The target is a VacJ family lipoprotein from Gammaproteobacteria: MTVGIELKTLRSLYLALPLLLLATGSETWAQAGQPVDDDVEPNVVPNVERADGSNSDSERFGPDMVAVAGYNDPLIGFNRAVFAFNDVSYRYVLVPAARTYQNVTPDPVKAGIGNFFYNLRTPIYALNHLFQGKPDQTAKDLARFVVNTTVGIAGIFDPADSWLKMERQVTSAGDTMAQYGVGYGAYLVLPFIGSSNLRNVGGMLLEMPLNTIEYLVDDPEGTVIRVFDNFQLYSPMIQSYLDITAESEDPYIFMRNLHIQGIQRDAAYAEQARAEDN

The starting design is a minibinder of 68 residues: MSYKVDVLRIKITDKKDGKEVEQEIYYNFSSSELPDEKLKELARKIMEYFNFDHPDVVSKFTYEKEEA

In silico complex, binder last:
């Protein structure tokens, strides 16, 4: 029995991997307040006047030197190739789809859909908060799940927040690993998802057998629902992709810079939190 | 067409629960002739993208264009 479950899980992983990568994009962009070990030294861009003010022709051909200094991108060849694939996918498919969804879908409908899927993810949030040693957040997640599933009609409404003021708290297995001192590893561009890192990928793999949708709906319908969940969640951000990259000399470096600076922001918040506890 | 590459520097002061974190975002232009209205819109969209998953953060930002 256990072996049969593992084989089904492995087959589902292989078939769903590209779509699961889309499904976990929030962890890539949402470095929300969790401690993050930074394997990259925090660095202010080195003296730009020196780099830009030189009469050397080699320095003039390095505008990327304004990016996050000190990060060595060990996977740059792979990342640029996947980035190029993603740029085409966003330009011709994901951005048009996201703009359509955002413009033609009424706000209450989008809220209901968003609330429903958030509620489905709440058990994973509770488990991760438990492993992070956050019993208050774990209890809040469980209470939110019970209230929103019953009174909130399967989570379409969020009375736990609106009536009981129990706010949402997103977390992940990547964040749990960060709490235990695991660094983010290396910058990694995922198909469809975009910017990520090795820790987040490991977290996505650890969470894959815990996905609530997988237990409620068999494949391929389960995979379609997971893809739609992530699409609807990130459609506001997806629709802006072309606008923020249109004028960039090197959109790959810009998106990498943005990702690493997000990691640095999360690490700074975590350091401030530890200082207050002392 | 060979234009100078300019840099949009966005300085961010994020405030969450009375705590402040400062960062800078750098954006290298392929063209140096963007009007000020376009630069403002670009900086705003970059900030919205950067803060998408942080609705509880209040960000103040300034931006300026630096010629390379």
């Amino acid at each position: 029995m256990t072996v049969g479950i593992e084989l089904k899980t492995l087959r589902s992983l292989y078939l769903a991997l590209p779509l699961l990568l889309l499904a976990t994009g929030s962890e890539t962009w949402a470095q929300a307040g969790q401690p993050v070990d930074d394997d990259v030294e925090p660095n202010v861009v080195p003296n730009v006047e020196r780099a830009d003010g030189s009469n050397s022709d080699s320095e003039r051909f390095g505008p990327d030197m304004v990016a996050v200094a000190g990060y060595n991108d060990p996977l740059i060849g792979f990342n640029r190739a996947v980035f190029a694939f993603n740029d085409v996918s966003y330009r011709y498919v994901l951005v048009p789809a996201a703009r359509t969804y955002q413009n033609v879908t009424p706000d209450p409908v989008k809220a209901g859909i968003g609330n429903f899927f958030y509620n489905l993810r709440t058990p994973i949030y509770a488990l991760n908060h438990l492993f992070q040693g956050k019993p208050d957040q774990t209890a809040k997640d469980l209470a939110r799940f019970v209230v929103n599933t019953t009174v909130g009609i399967a989570g379409i409404f969020d009375p736990a927040d609106s009536w009981l003021k129990m706010e949402r708290q997103v977390t992940s297995a990547g964040d749990t690993m960060a709490q235990y001192g695991v660094g983010y590893g290396a910058y990694l561009v995922l198909p469809f998802i975009g910017s990520s890192n090795l820790r987040n990928v490991g977290g996505m793999l650890l969470e894959m057998p815990l996905n609530t949708i997988e237990y409620l709906v068999d494949d391929p319908e389960g995979t379609v629902i997971r893809v739609f969940d992530n699409f609807q969640l990130y459609s506001p951000m997806i629709q802006s992709y072309l606008d923020i990259t249109a004028e960039s000399e090197d959109p790959y470096i810009f998106m990498r810079n943005l990702h690493i600076q997000g990691i640095q922001r999360d690490a700074a918040y975590a350091e401030q939190a530890r200082a207050e506890d002392n | 067409m060979s234009y100078k590459v300019d840099v949009l520097r966005i300085k961010i002061t994020d405030k969450k629960d009375g705590k402040e974190v400062e960062q800078e975002i750098y954006y290298n232009f392929s063209s140096s002739e963007l009007p000020d209205e376009k630069l403002k819109e670009l900086a705003r969209k970059i900030m919205e993208y950067f803060n998408f998953d942080h609705p509880d953060v209040v960000s103040k930002f300034t931006y300026e264009k630096e010629e390379a």

The site lies mainly on the target's helices between Tyr234 and Glu276 and on the intervening loop at Glu247 to Glu249. It mixes nonpolar side chains, such as Met237, Ile244, Phe254 and Leu258, with charged ones, such as Asp243 and Arg265. The binder meets it chiefly with its third strand, its helix and the loops that follow them. Every structure and binding outcome here comes from prediction, and none has been measured. Each design is made from the best one so far, which we call the template.

Does Tyr27Leu + Asn28Leu + Phe29Leu do anything to binding at all? Yes, it is predicted to weaken it. In the template, the binder's Tyr27 lies against the target's Ile244 and Phe254 and hydrogen bonds to the backbone of Ile244, Glu247 and Ser248. Beside it, Asn28 pairs its backbone with the target's Glu249, and Phe29 rests on Glu247. With three leucines, the binder cannot be placed reliably. Leucine has neither a ring nor a hydroxyl, so losing the tyrosine is a plausible cause, but the replacements cannot be judged separately. The starting design remains the template.

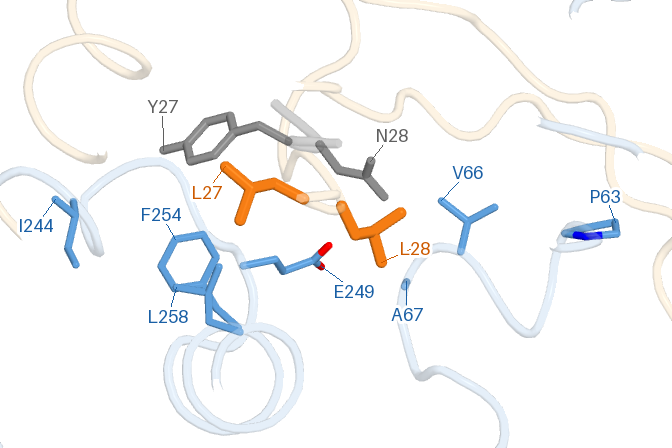
Tyr27Leu + Asn28Leu near the target's Ile244, Glu249 and Phe254, with old side chains gray, new ones orange and target residues blue. These views use one predicted model apiece and draw its polar contacts as dashes; the text counts only contacts that most of the models share.

Is Lys19Phe favourable or unfavourable for binding? Favourable, by a large predicted margin. Lys19, on the binder's third strand, touches the target's Gln272 and forms a salt bridge with Glu276. Phenylalanine instead lies against Ala268, Tyr269 and Gln272. The binder shifts, and its Val21 gains contact with the target's Arg265 while its Glu20 loses a backbone hydrogen bond to Gln272. Covering this helical surface with a ring seems to be worth more than a salt bridge that competes with water. Phe19 enters the template.

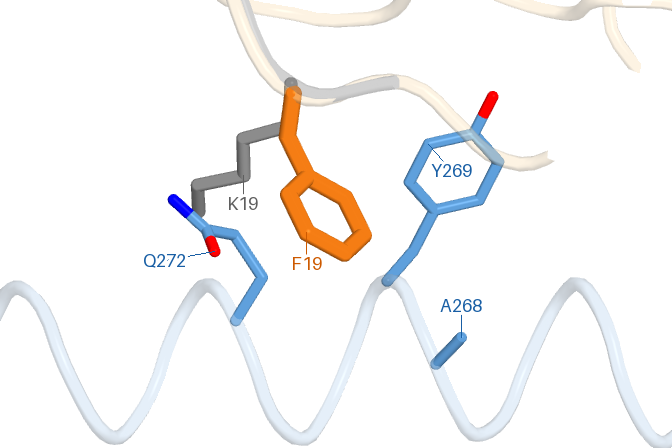
Lys19Phe beside the target's Ala268, Tyr269 and Gln272.

Does Pro55Asp compromise binding? Yes, predicted binding is compromised. Pro55, in the loop after the binder's helix, sits against the target's Gln31 and Ala32, whereas aspartate only grazes the target's Ala32 and Gln34. The binder's neighbouring His54 also loses its hydrogen bond to Asp266. Proline restricts the backbone, so it may hold this loop in a useful shape as well as supplying nonpolar contact. The template keeps it.

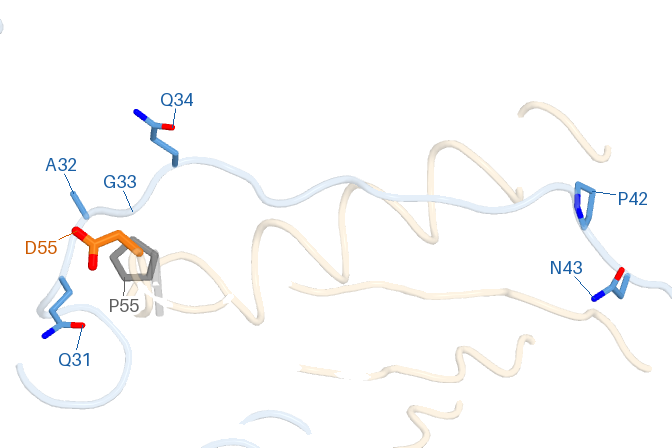
Pro55Asp beside the target's Gln31, Ala32 and Gln34.

True or false: Phe19Ile makes this a weaker binder? True, it is predicted to become weaker. Isoleucine still reaches the target's Tyr269 and Gln272 but exchanges Ala268 for Ala273. Some contacts appear elsewhere, while the binder's His54 loses a hydrogen bond to Arg265. Being hydrophobic is apparently not enough at position 19, where a flat ring may fit better than a short, branched chain. Phe19 stays.

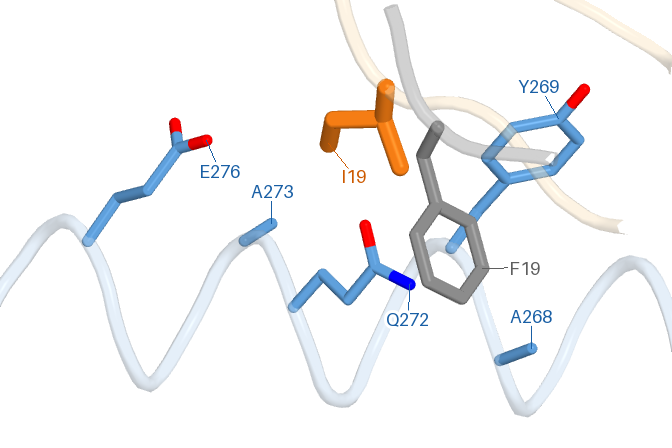
Phe19Ile with the target's Ala268, Tyr269, Gln272 and Ala273.

Does Met47Lys + Val57Leu + Lys65Phe make this binder stickier to the target? Yes, stickier, as modelled. In the binder's loop, Val57 hardly reaches the target's Tyr269, and the longer leucine settles against it. Position 47 on the helix and position 65 on the fifth strand have no consistent target contact before or after. The leucine offers the most visible explanation, but the binder also shifts, and no replacement is tested alone. All three pass into the template.

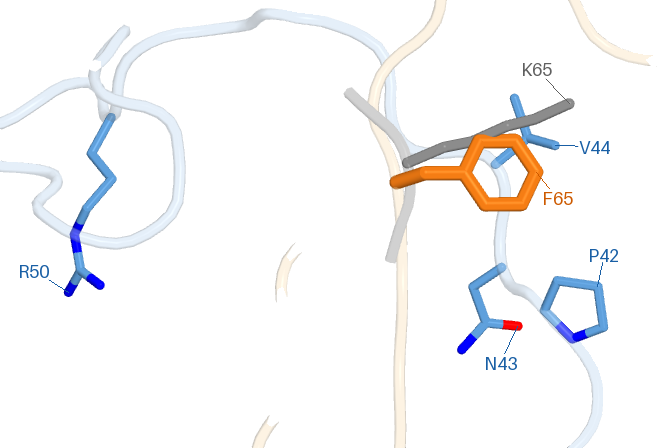
Lys65Phe with the target's Pro42, Asn43, Val44 and Arg50.

Does Glu24Thr + Phe29Lys + Tyr63Phe have any effect on binding? Yes, it greatly weakens predicted binding. The binder's position 24 keeps its backbone hydrogen bond to Gln261, and position 63 stays against the target's Pro42. The clearest local change is at 29, where lysine only brushes the Glu247 that phenylalanine covers. Elsewhere, the binder's Phe19 leaves Tyr269, its Tyr27 leaves Ile244, and its Ser32 loses a hydrogen bond to Glu247. The ring at 29 may help seat this region, though the other replacements could share the blame. None is kept.

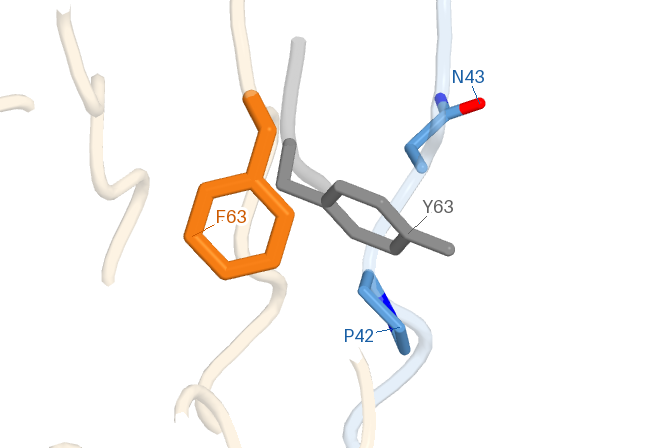
Tyr63Phe beside the target's Pro42 and Asn43.

Would you call Glu48Asn + Tyr49Lys + Phe52His favourable or unfavourable? Strongly unfavourable for computed binding. On the binder's helix, Glu48 has no lasting contact, but Tyr49 nestles among the target's Met237, Ile244, Met255 and Leu258. Just past the helix, Phe52 meets the target's Trp29, Gln31, Tyr234 and Met237. The new design yields no dependable arrangement on the target. A charged lysine and a more polar histidine probably suit this largely greasy patch poorly, and the template is unchanged.

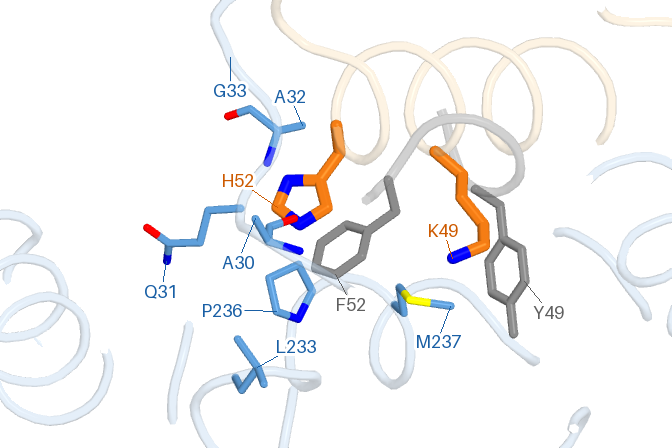
Tyr49Lys + Phe52His, overlaid on the template's pose, near the target's Gln31, Leu233, Pro236 and Met237.

Is binding compromised by Phe19Leu + Phe29Asn + Leu34Val? Yes, severely, according to the prediction. Leu19 keeps the target's Tyr269 and Gln272 and adds Ala273 and Glu276. Around the target's Glu247, however, contact thins: the binder's Asn29 only skims it, and Val34, on the fourth strand, no longer reaches it as leucine does. The binder's Tyr27 again leaves Ile244. Poorer packing around the target's loop may explain the loss, as may the missing ring at 19. The template stands.

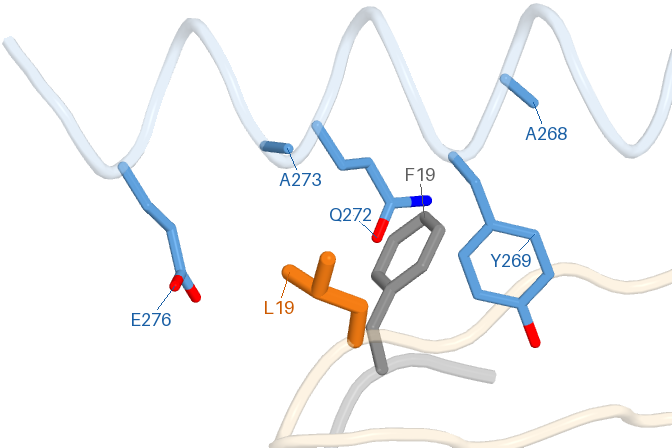
Phe19Leu beside the target's Tyr269, Gln272, Ala273 and Glu276.

True or false: Phe29Arg + Asp53Tyr + His54Asp weakens the binder's hold? True, its modelled hold becomes much weaker. Arg29 trades the contact with the target's Glu247 for a salt bridge with Glu249. In the template, the binder's Asp53 touches the target's Trp29, and its His54 hydrogen bonds to Arg265 and Asp266. Neither replacement there keeps a regular contact, and the binder shifts. A new salt bridge is thus no guarantee of a gain when other interactions disappear with it. This design is set aside.

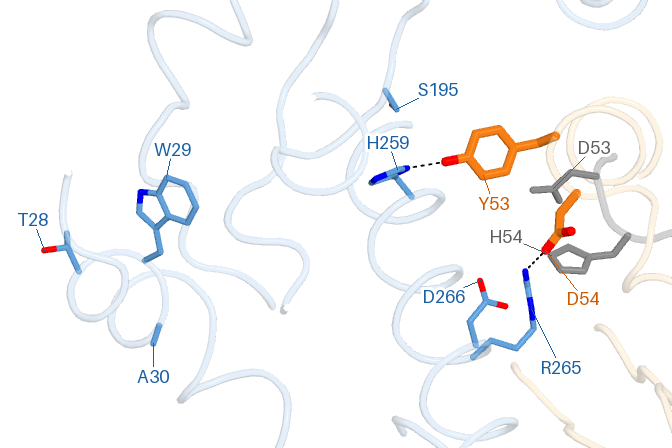
Asp53Tyr + His54Asp with the target's Trp29, Arg265 and Asp266.

Does Glu66Lys make the binder any stickier? No, it is predicted to be about equally sticky. Glu66, on the binder's fifth strand, has only a glancing contact with the target's Asp57. The binder shifts, and the lysine ends up near the target's Arg50, another positive charge. That pairing carries no evident cost, perhaps because side chains near the chain's end can adjust in water. The template retains Glu66.

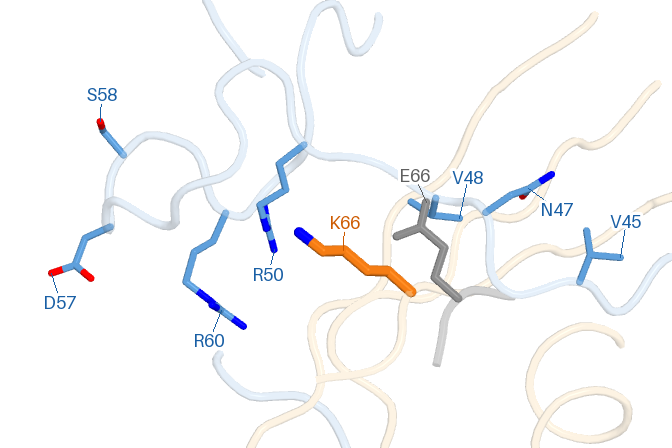
Glu66Lys with the target's Arg50, Asp57 and Arg60.

Does Glu24Ile + Ser30Lys + Ser31Gly change binding at all? Yes, it strengthens it in the prediction. On the binder's third strand, Ile24 preserves the backbone hydrogen bond to Gln261 and adds nonpolar contact with the target's Phe61. In the following loop, Lys30 keeps serine's backbone pairing with Glu247 and its contact with Glu249, and now also lies along Glu247 and hydrogen bonds to the backbone of Ala246. A long, positive side chain plausibly suits this acidic loop. Position 31 has no stable contact as serine or glycine. The credit cannot be divided, and all three join the template.

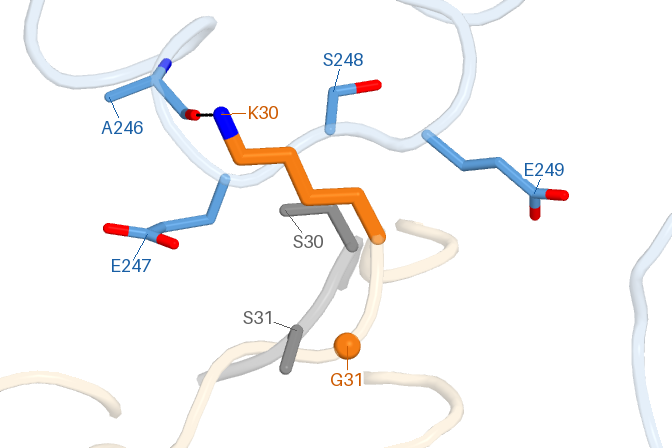
Ser30Lys + Ser31Gly beside the target's Ala246, Glu247, Ser248 and Glu249.

Is Phe61Ser, in the binder, favourable or unfavourable? Unfavourable, with a large drop in predicted binding. This fifth-strand phenylalanine only lightly touches the target's Asp38, Asp39 and Val40, yet with serine no trustworthy complex emerges. Such faint contacts do not explain the result. The ring may support the binder's own fold, which a small polar side chain could fail to do. The template keeps its phenylalanine.

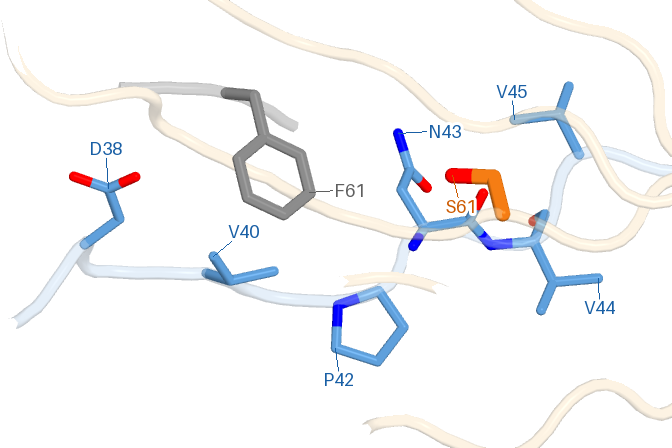
The binder's Phe61Ser, overlaid on the template's pose, near the target's Asp38, Val40 and Pro42.

Can you tell whether Lys47Arg + Leu57Lys + Glu64Trp compromises binding? It does; computed binding is weaker. Arg47 gains only a faint touch on the target's Val36. Lys57 still meets Tyr269 but brings a positive charge close to the target's Arg265. On the fifth strand, position 64 moves from the target's Asn43 and Val45 to its Glu49, and the binder shifts. Repulsion at 57 is a reasonable suspect, as is the altered strand contact. None of these replacements goes forward.

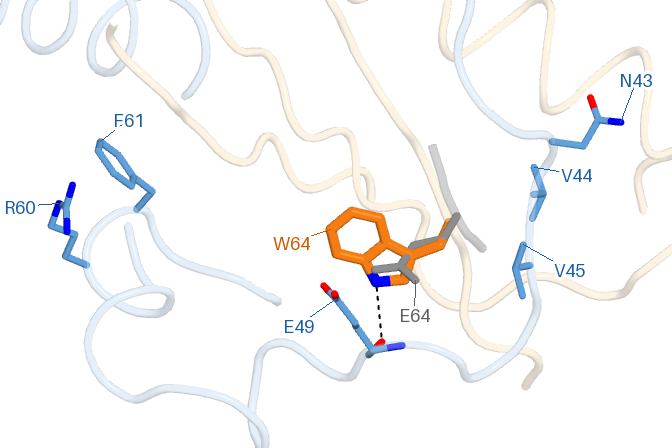
Glu64Trp with the target's Asn43, Val45 and Glu49.

True or false: Lys11Met makes a weaker binder? False; its predicted binding barely moves. Lys11, on the binder's second strand, leans on the target's Phe61, while methionine makes no persistent contact. That interaction therefore seems to contribute little. With nothing gained, the template keeps Lys11.

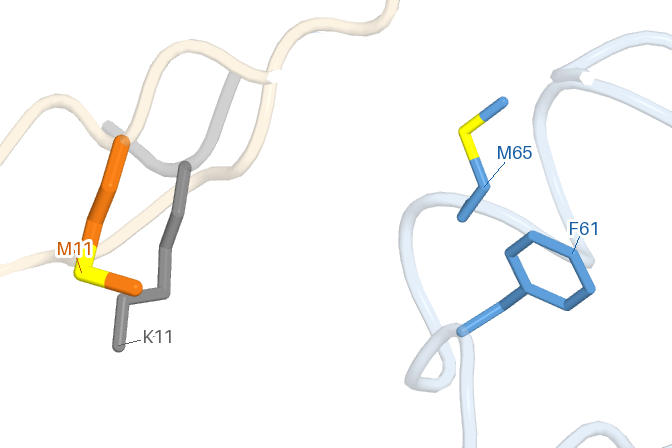
Lys11Met near the target's Phe61 and Met65.

The best design overall carries Lys19Phe + Glu24Ile + Ser30Lys + Ser31Gly + Met47Lys + Val57Leu + Lys65Phe. It is predicted to bind far better than the starting design, through a confidently modelled interface.

Its sequence is: MSYKVDVLRIKITDKKDGFEVEQIIYYNFKGSELPDEKLKELARKIKEYFNFDHPDLVSKFTYEFEEA

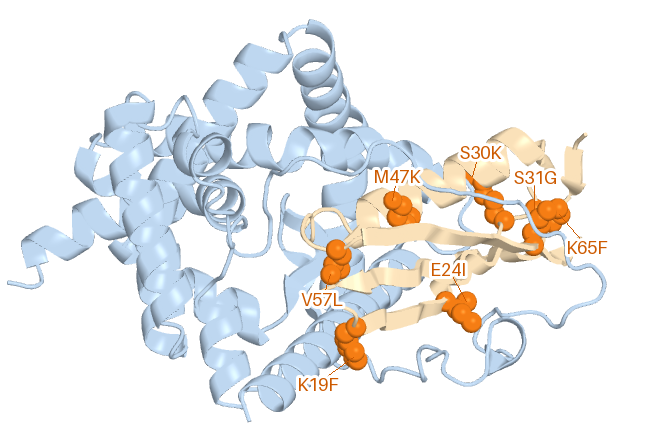
The whole final complex, with the target pale blue, the binder pale orange and side chains that differ from the start as orange spheres.

What, then, does this target want from a binder? The predictions most clearly favour an aromatic ring at binder position 19, against the target's Tyr269 and Gln272, where phenylalanine beats both lysine and isoleucine. Single replacements also support keeping the binder's Pro55 and Phe61.

The evidence from grouped replacements is less specific. It favours the binder's aromatic Tyr49 and Phe52 on the patch around Met237, its Tyr27, Phe29 and Leu34 around the Glu247 loop, and its hydrogen-bonding His54 beside Arg265 and Asp266. Every design that replaces Phe29 fares worse, although none changes it alone. Nonpolar side chains at 24 and 57 and a lysine at 30 accompany predicted gains, while positions 11 and 66 tolerate the replacements tried.

The predictions argue against putting charge into the greasy patch, placing a positive side chain at 57 near the target's Arg265, and exchanging the binder's aromatic rings for small or polar side chains, even where a ring scarcely meets the target.